Mutating an antibody against a bacterial nuclease

A tryptophan in a short loop is the most distinctive residue of this site on a putative pre-16S rRNA nuclease from bacteria. Beside it runs a strand, and nearby helices offer a mix of greasy and charged side chains.

Target: MTRLMGLDVGDKTIGVAVSDELGWTAQGVETIKRQSKEKDFARLSELVSQYQIGAFVVGLPKNMNGTIGPRAEMCQAFGKLLEERTSLPVHMWDERLTTMAAERMLISADVSRQKRKTVIDKMAATLILQGYLDAKSR

Starting antibody Fv: VH: EVQLLESGGGLVQPGGSLRLSCAASGFTLSDHFMAWVRQAPGKGLEWVSLLIAGTDRTYYADSVKGRFTISRDNSKNTLFLQMNRLRVEDTAVYFCVRPILGEILAYGLWGRGTLVTVSS VL: DIQMTQSPSTLSASVGDRVTMTCRASQTVTKFLAWYQQKPGKAPKLLIYQASTLESGIPSRFSGSGSGTEFTLTISSLQPDDVATYYCQQYNSGVTFGLGTKVEIK

In silico complex, binder last:
């Protein structure tokens, strides 16, 4: 059984989550500090091998009105390159409310403002992947 | 203070039913994944059920599937475990648990537990 | 189902000793492994997750290592407060706990 990998692709970081083997839950793995295309994909390839990933779920940060802006275009381009480099399917997933949900969960768990910033990308990736898992599970 | 408090345990005959409650305080229950874990007297820990945050999706251990139902009432900030067709092997302390952030199946917050005894 | 085998079942040591206990999985659990401490009459307390990450508020004398199928929990200098039963838990494929290692002071 292969897993899914959820990605929250930003300018400076990539939040990474993976599914458990049963596909019930998303688990946070790490936040990659972006350096270069070559180094970023090298780290992702290591994680793909380590967790036996069979597909990706990449967050799509649409504008609140549902249109595709520059950030969403960048994520789509990243997803296309990811599919080319890995030969694995990439599913784009709407993340418009995911950051708000991540912040609400962190505040509810009494995580300090300073810590919230250090973990938010990993939490966002977890929520993106969990949303996909919930939509696909029946 | 962040707390989980179970109640509703007690003595019940085989074939009977019981409903456990878990009151959450200090956080909004519907924002979090929640689970039940049990421990038979003098034995190890056994996962029972998982409720997915923000949804009605649930998962169960094979030993309780079809007999137990996990649910929540968001207006009361309370998690429930409905246990039907109880068996002697269901005798255990039942813990309400919340995962740590980012690790949905590693449990950082535990209630005190409530004892369920199934016996004739 | 993934079986989790803990050894030894009972470990007796002196205050200040370095103690190590092991947890073996019947198949790989990658690094999705947690360790819990439980004292009699109390709920378990999470110590370590993802094999080696120390939970907030846990003393630094606790550490975890391993991946795949073999994992260890180490207490660098045993304290009286560390008398407890320790459980490992995999969360790679469902959730399975080991049967525990009871730690005692000589």
């Amino acid at each position: 059984m292969t897993r899914l990998m959820g990605l929250d692709v930003g300018d400076k970081t990539i939040g990474v989550a993976v599914s458990d083997e049963l596909g019930w839950t998303a688990q946070g793995v790490e936040t990659i500090k972006r350096q270069s295309k070559e180094k970023d994909f090298a780290r992702l390839s290591e994680l793909v091998s380590q967790y036996q990933i069979g597909a990706f779920v990449v967050g799509l940060p649409k504008n609140m009105n549902g249109t595709i802006g520059p950030r969403a275009e960048m994520c789509q381009a990243f997803g296309k390159l990811l599919e080319e480099r890995t030969s694995l399917p990439v599913h784009m997933w709407d993340e418009r409310l995911t950051t708000m949900a991540a912040e609400r969960m962190l505040i509810s768990a009494d995580v300090s403002r300073q810590k919230r910033k250090t973990v938010i990308d990993k939490m966002a990736a977890t929520l993106i992947l969990q949303g996909y898992l919930d939509a696909k599970s029946r | 203070e962040v707390q989980l408090l179970e109640s509703g345990g007690g003595l019940v005959q085989p074939g009977g039913s019981l409903r456990l409650s878990c009151a959450a305080s200090g956080f909004t229950l519907s924002d979090h994944f929640m689970a039940w874990v049990r421990q038979a007297p003098g034995k190890g820990l056994e996962w029972v059920s998982l409720l997915i945050a923000g949804t009605d999706r649930t998962y169960y251990a094979d030993s309780v599937k079809g007999r137990f139902t996990i649910s929540r009432d968001n207006s009361k900030n309370t998690l429930f475990l409905q246990m039907n067709r109880l068996r002697v092997e269901d005798t255990a302390v039942y813990f309400c648990v919340r995962p740590i952030l980012g690790e949905i199946l590693a449990y950082g917050l535990w209630g005190r537990g409530t004892l369920v005894t199934v016996s004739s | 189902d993934i079986q989790m085998t803990q050894s030894p079942s009972t470990l007796s040591a002196s205050v200040g000793d370095r103690v190590t206990m092991t947890c073996r999985a019947s198949q790989t659990v990658t690094k999705f492994l947690a360790w819990y401490q439980q004292k009699p009459g109390k709920a378990p307390k999470l110590l370590i997750y993802q094999a080696s990450t120390l939970e907030s508020g846990i003393p630094s004398r606790f550490s975890g290592s391993g991946s795949g199928t073999e994992f260890t929990l180490t207490i660098s200098s045993l304290q009286p407060d560390d008398v407890a039963t320790y459980y490992c838990q995999q969360y790679n494929s469902g959730v399975t706990f080991g049967l525990g290692t009871k730690v005692e002071i000589k």

Residues are numbered sequentially along each chain. Antibody residues carry VH or VL, and the others belong to the target. All structures and binding changes here came from computer prediction, and none was measured in a lab.

In the starting model, the tryptophan, W24, lay against VH W47 and VH Y59. CDR-H3 hydrogen-bonded to the strand at Q27 and G28 and reached the helical residues M105 and M123. VH D31 formed a salt bridge with R104, while VL F32 rested against V18, Q27 and Y51. Each step made one mutation in the best design so far.

Step 1. VH L101P, in CDR-H3, left predicted binding unchanged. The leucine had nestled among M105, L106, A109 and M123. The more compact proline kept L106 and A109 but lost both methionines, while VH R98 gained a contact with A109. Some of this hydrophobic packing was apparently dispensable, but the starting design remained the best.

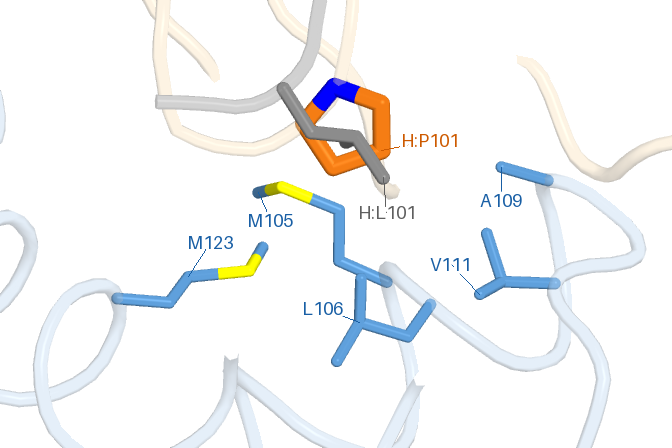
VH L101P near target M105, L106, A109 and M123, with the old side chain gray, the new one orange and target residues blue. Only one of the repeated predictions is pictured each time, with dashes for its possible hydrogen bonds; the text goes by what most predictions agree on, which may be fewer bonds.

Step 2. VH E103Q, also in CDR-H3, was predicted to boost binding. The glutamate had only grazed Q27 and G28, whereas the glutamine hydrogen-bonded to the backbone of G28. An amide is about the same size as a carboxylate, but it can donate hydrogen bonds and is less costly to pull out of water, which may explain the gain. Elsewhere, VH F27 met S108, and VH T55 replaced VH R57 against D134. This became the best design so far.

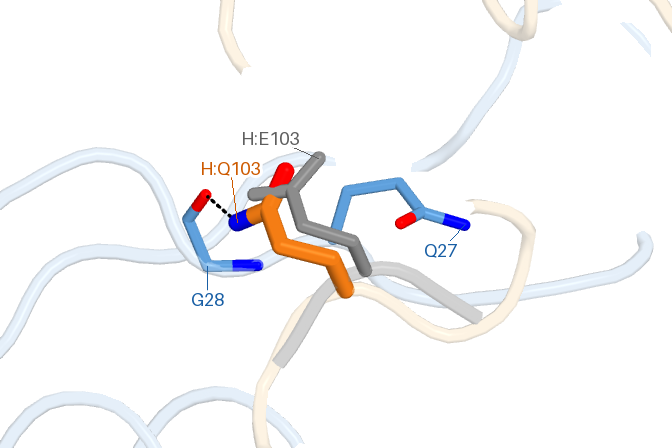
VH E103Q beside target Q27 and G28.

Step 3. With VH G54N in CDR-H2, the prediction stayed about level. The glycine had no consistent contact with the target, and the asparagine merely brushed R104, probably too lightly to matter. Changes elsewhere were mixed: VH R57 gained a salt bridge with D134, for example, while VH I104 lost T126. The glycine stayed.

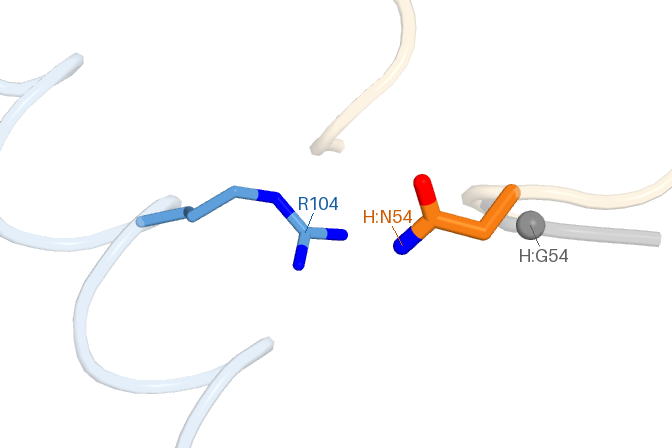
VH G54N with target R104.

Step 4. VL T30N, in CDR-L1, came out behind in the prediction and was dropped. Both threonine and asparagine lay against Y51, so the direct contacts did not explain the loss. Several small shifts elsewhere also appeared in step 3, where they did no evident harm. One possibility is that threonine's methyl group suits the aromatic ring better than a polar amide does.

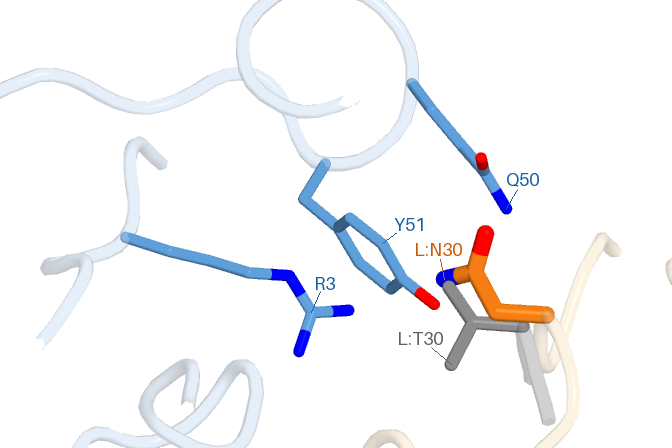
VL T30N near target R3, Q50 and Y51.

Step 5. Predicted affinity hardly moved with VL S93N in CDR-L3. The serine had been at the fringe of E21 and L22. Asparagine settled against both and hydrogen-bonded to E21. A new polar bond at a loop may do little more than replace one with water, which would account for the flat result. The serine was kept.

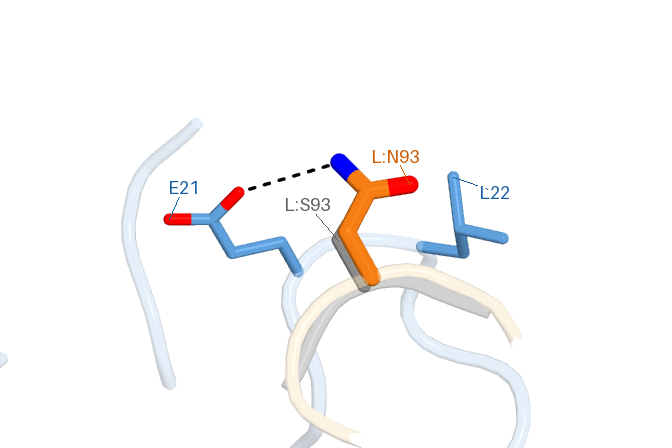
VL S93N beside target E21 and L22.

Step 6. VL Q50N, in CDR-L2, was neither a better nor a poorer predicted binder. In the best design so far, the glutamine touched V29 and hydrogen-bonded to its backbone. The shorter asparagine bonded to the backbone of G28 instead. Either amide seemed able to find a partner along this strand, and the glutamine remained.

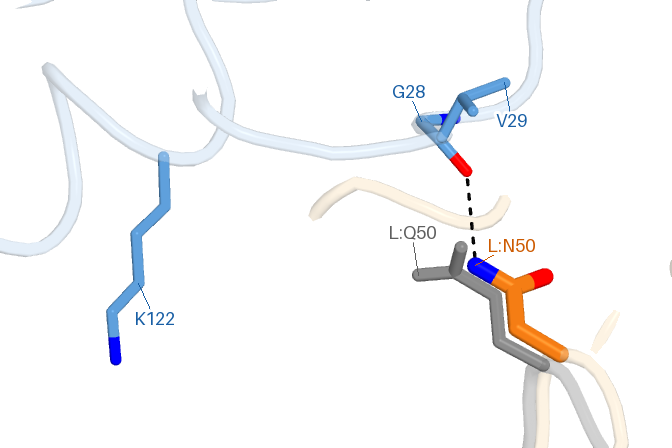
VL Q50N with target G28, V29 and K122.

Step 7. Predicted affinity increased with VH H32V in CDR-H1. The histidine had leaned on M105 and hydrogen-bonded to S108, yet the valine only skimmed M105. VH T28 also lost a backbone hydrogen bond to S108, and other contacts slipped at Q130 and E21, although VH R57 returned to D134. These changes offered no clear reason for the gain. Perhaps a smaller side chain let the loop sit more comfortably against the helix. The valine was carried forward with VH Q103.

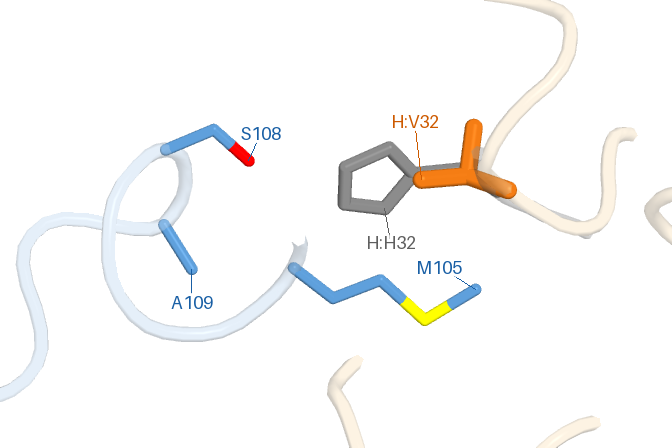
VH H32V near target M105, S108 and A109.

Step 8. VH I104F, in CDR-H3, came out ahead in the prediction. By this stage, the isoleucine touched T25 and made a backbone hydrogen bond to Q27. Phenylalanine preserved both interactions and also reached M105, M123 and T126. Flexible methionine side chains fit well around aromatic rings, and the larger residue probably filled space between the strand and the helices. VH L50 also joined the group around W24. This became the new best design so far.

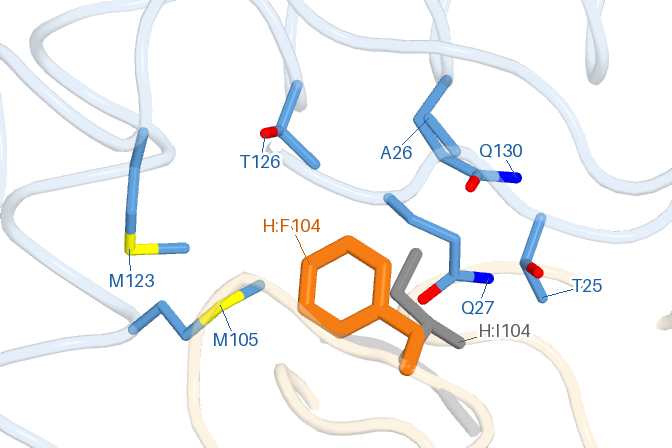
VH I104F among target T25, Q27, M105, M123 and T126.

Step 9. VH G102T, in the same loop, made no real difference to predicted binding. The glycine's backbone had hydrogen-bonded to the backbone of G28, and the threonine's did likewise. Since that bond involves no side chain, it can survive a substitution as long as the loop holds its shape. VH R57 lost some packing against D134, and the mutation was not kept.

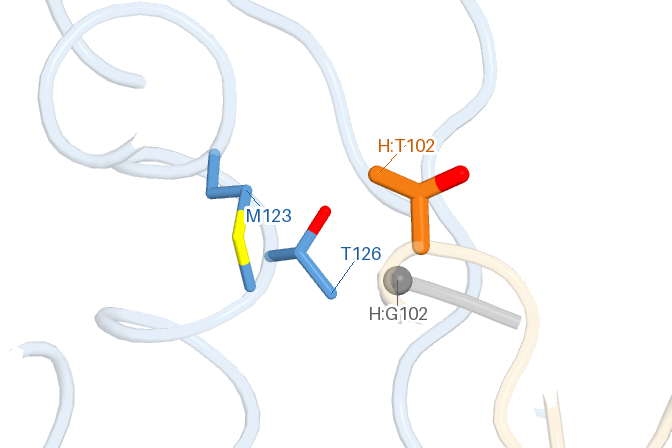
VH G102T near target M123 and T126.

Step 10. A larger residue at that position, VH G102L, also finished level in the prediction. Leucine retained the backbone bond to G28 and added contacts with K122 and M123, but VH F104 lost touch with M105. The gain and the loss may have cancelled. With glycine, threonine and leucine all comparable, the shared backbone bond looked more important than the side chain. Glycine stayed in place.

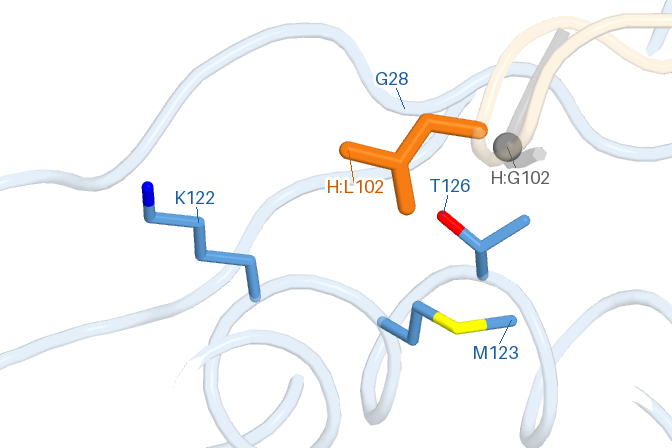
VH G102L with target G28, K122, M123 and T126.

Step 11. Predicted binding was unchanged by VH T28Q in CDR-H1. Threonine had rested against S108, and the glutamine did so too, adding a hydrogen bond between the two backbones. Together with step 7, this suggested that hydrogen bonds to S108 were worth little. The mutation was set aside.

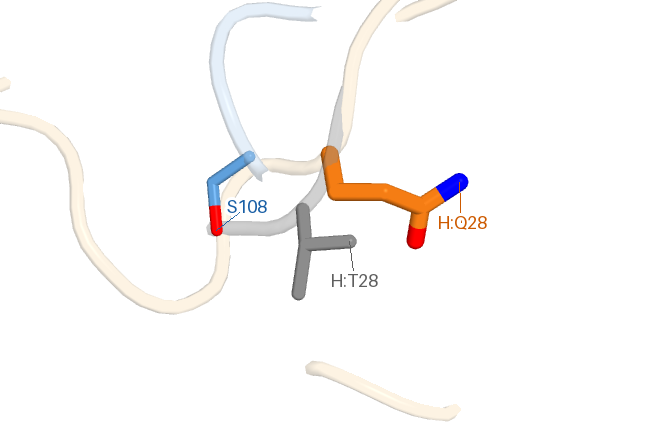
VH T28Q beside target S108.

Step 12. VH R57I, in CDR-H2, was predicted to diminish binding. In the best design so far, the arginine lay along D134 and S137, making a salt bridge with the aspartate and a hydrogen bond with the serine. Isoleucine still touched both but could form neither bond, and VL S93 lost a hydrogen bond to E21 as well. The likely cost was trading a complementary charge for a hydrocarbon next to an acidic residue. The arginine was retained.

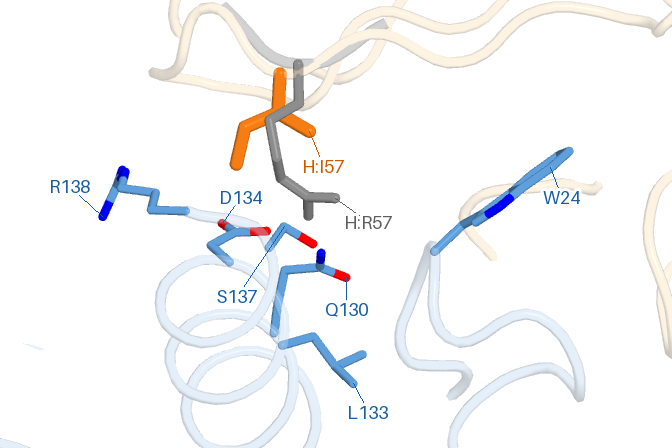
VH R57I near target L133, D134, S137 and R138.

Step 13. VH F27Y, in CDR-H1, gave about the same predicted affinity. Phenylalanine had contacted A109, and tyrosine contacted both S108 and A109. The added hydroxyl found no hydrogen-bonding partner on the target, which may be why it brought no advantage. The design was left as it was.

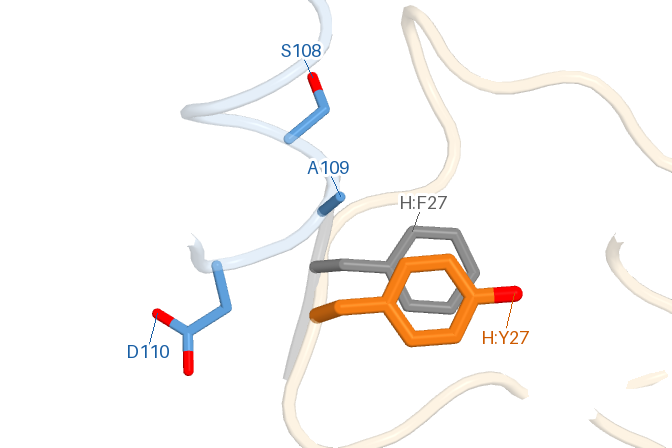
VH F27Y with target S108, A109 and D110.

Step 14. Shrinking that side chain with VH F27V likewise left predicted binding where it was. Valine gave up A109 and only just reached S108, while VH T55 picked up D134. The ring therefore seemed to contribute little at this end of the helix, though with nothing gained, the phenylalanine stayed.

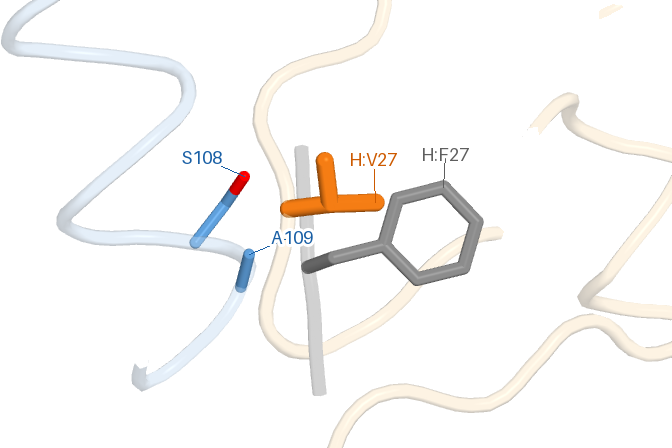
VH F27V near target S108 and A109.

Step 15. VH V32N, also in CDR-H1, matched the best design so far in the prediction. Valine's faint contact with M105 gave way to an equally faint one with S108. A polar residue served as well as a nonpolar one, so the gain in step 7 probably came from removing histidine more than from anything particular to valine. The valine remained.

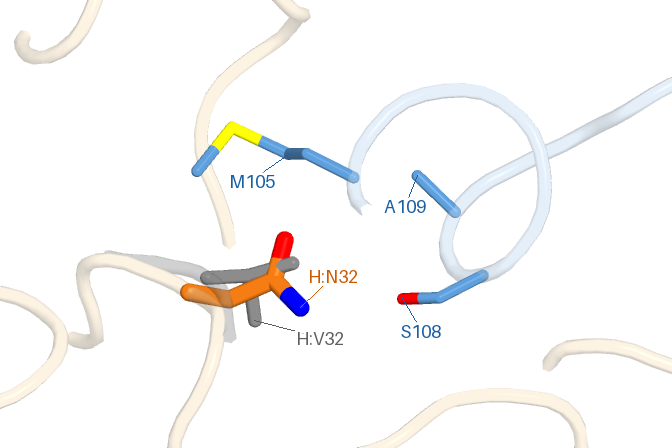
VH V32N with target M105, S108 and A109.

The best design overall was the one from step 8, carrying VH H32V, VH E103Q and VH I104F. It was a far better predicted binder than the start, and its interface was modelled with confidence.

Final design: VH: EVQLLESGGGLVQPGGSLRLSCAASGFTLSDVFMAWVRQAPGKGLEWVSLLIAGTDRTYYADSVKGRFTISRDNSKNTLFLQMNRLRVEDTAVYFCVRPILGQFLAYGLWGRGTLVTVSS VL: DIQMTQSPSTLSASVGDRVTMTCRASQTVTKFLAWYQQKPGKAPKLLIYQASTLESGIPSRFSGSGSGTEFTLTISSLQPDDVATYYCQQYNSGVTFGLGTKVEIK

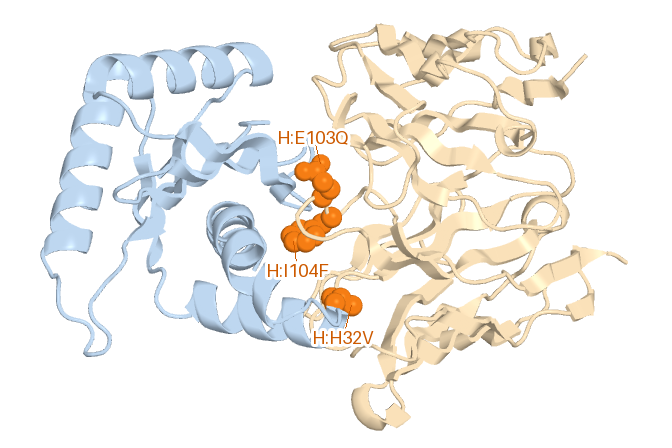
The final complex, with the target pale blue, the antibody pale orange and the side chains that differ from the start as orange spheres.

For this target, the predictions favored a CDR-H3 that hydrogen-bonds along the Q27 and G28 strand and fills the hydrophobic space beside it. That meant a neutral amide at VH 103, an aromatic ring at VH 104 reaching M105 and M123, and a backbone bond from VH 102, whose side chain could vary. They also favored arginine at VH 57 facing D134 and S137, a smaller residue than histidine at VH 32, and threonine at VL 30 beside Y51. The aromatic contacts around W24 and Y51 and the salt bridge to R104 were present in both the starting and final models, but were never tested directly.

The choices to avoid, by the same predictions, were glutamate at VH 103, a hydrocarbon in place of the charge at VH 57, and asparagine at VL 30. Extra contacts near S108 or E21 brought no predicted benefit.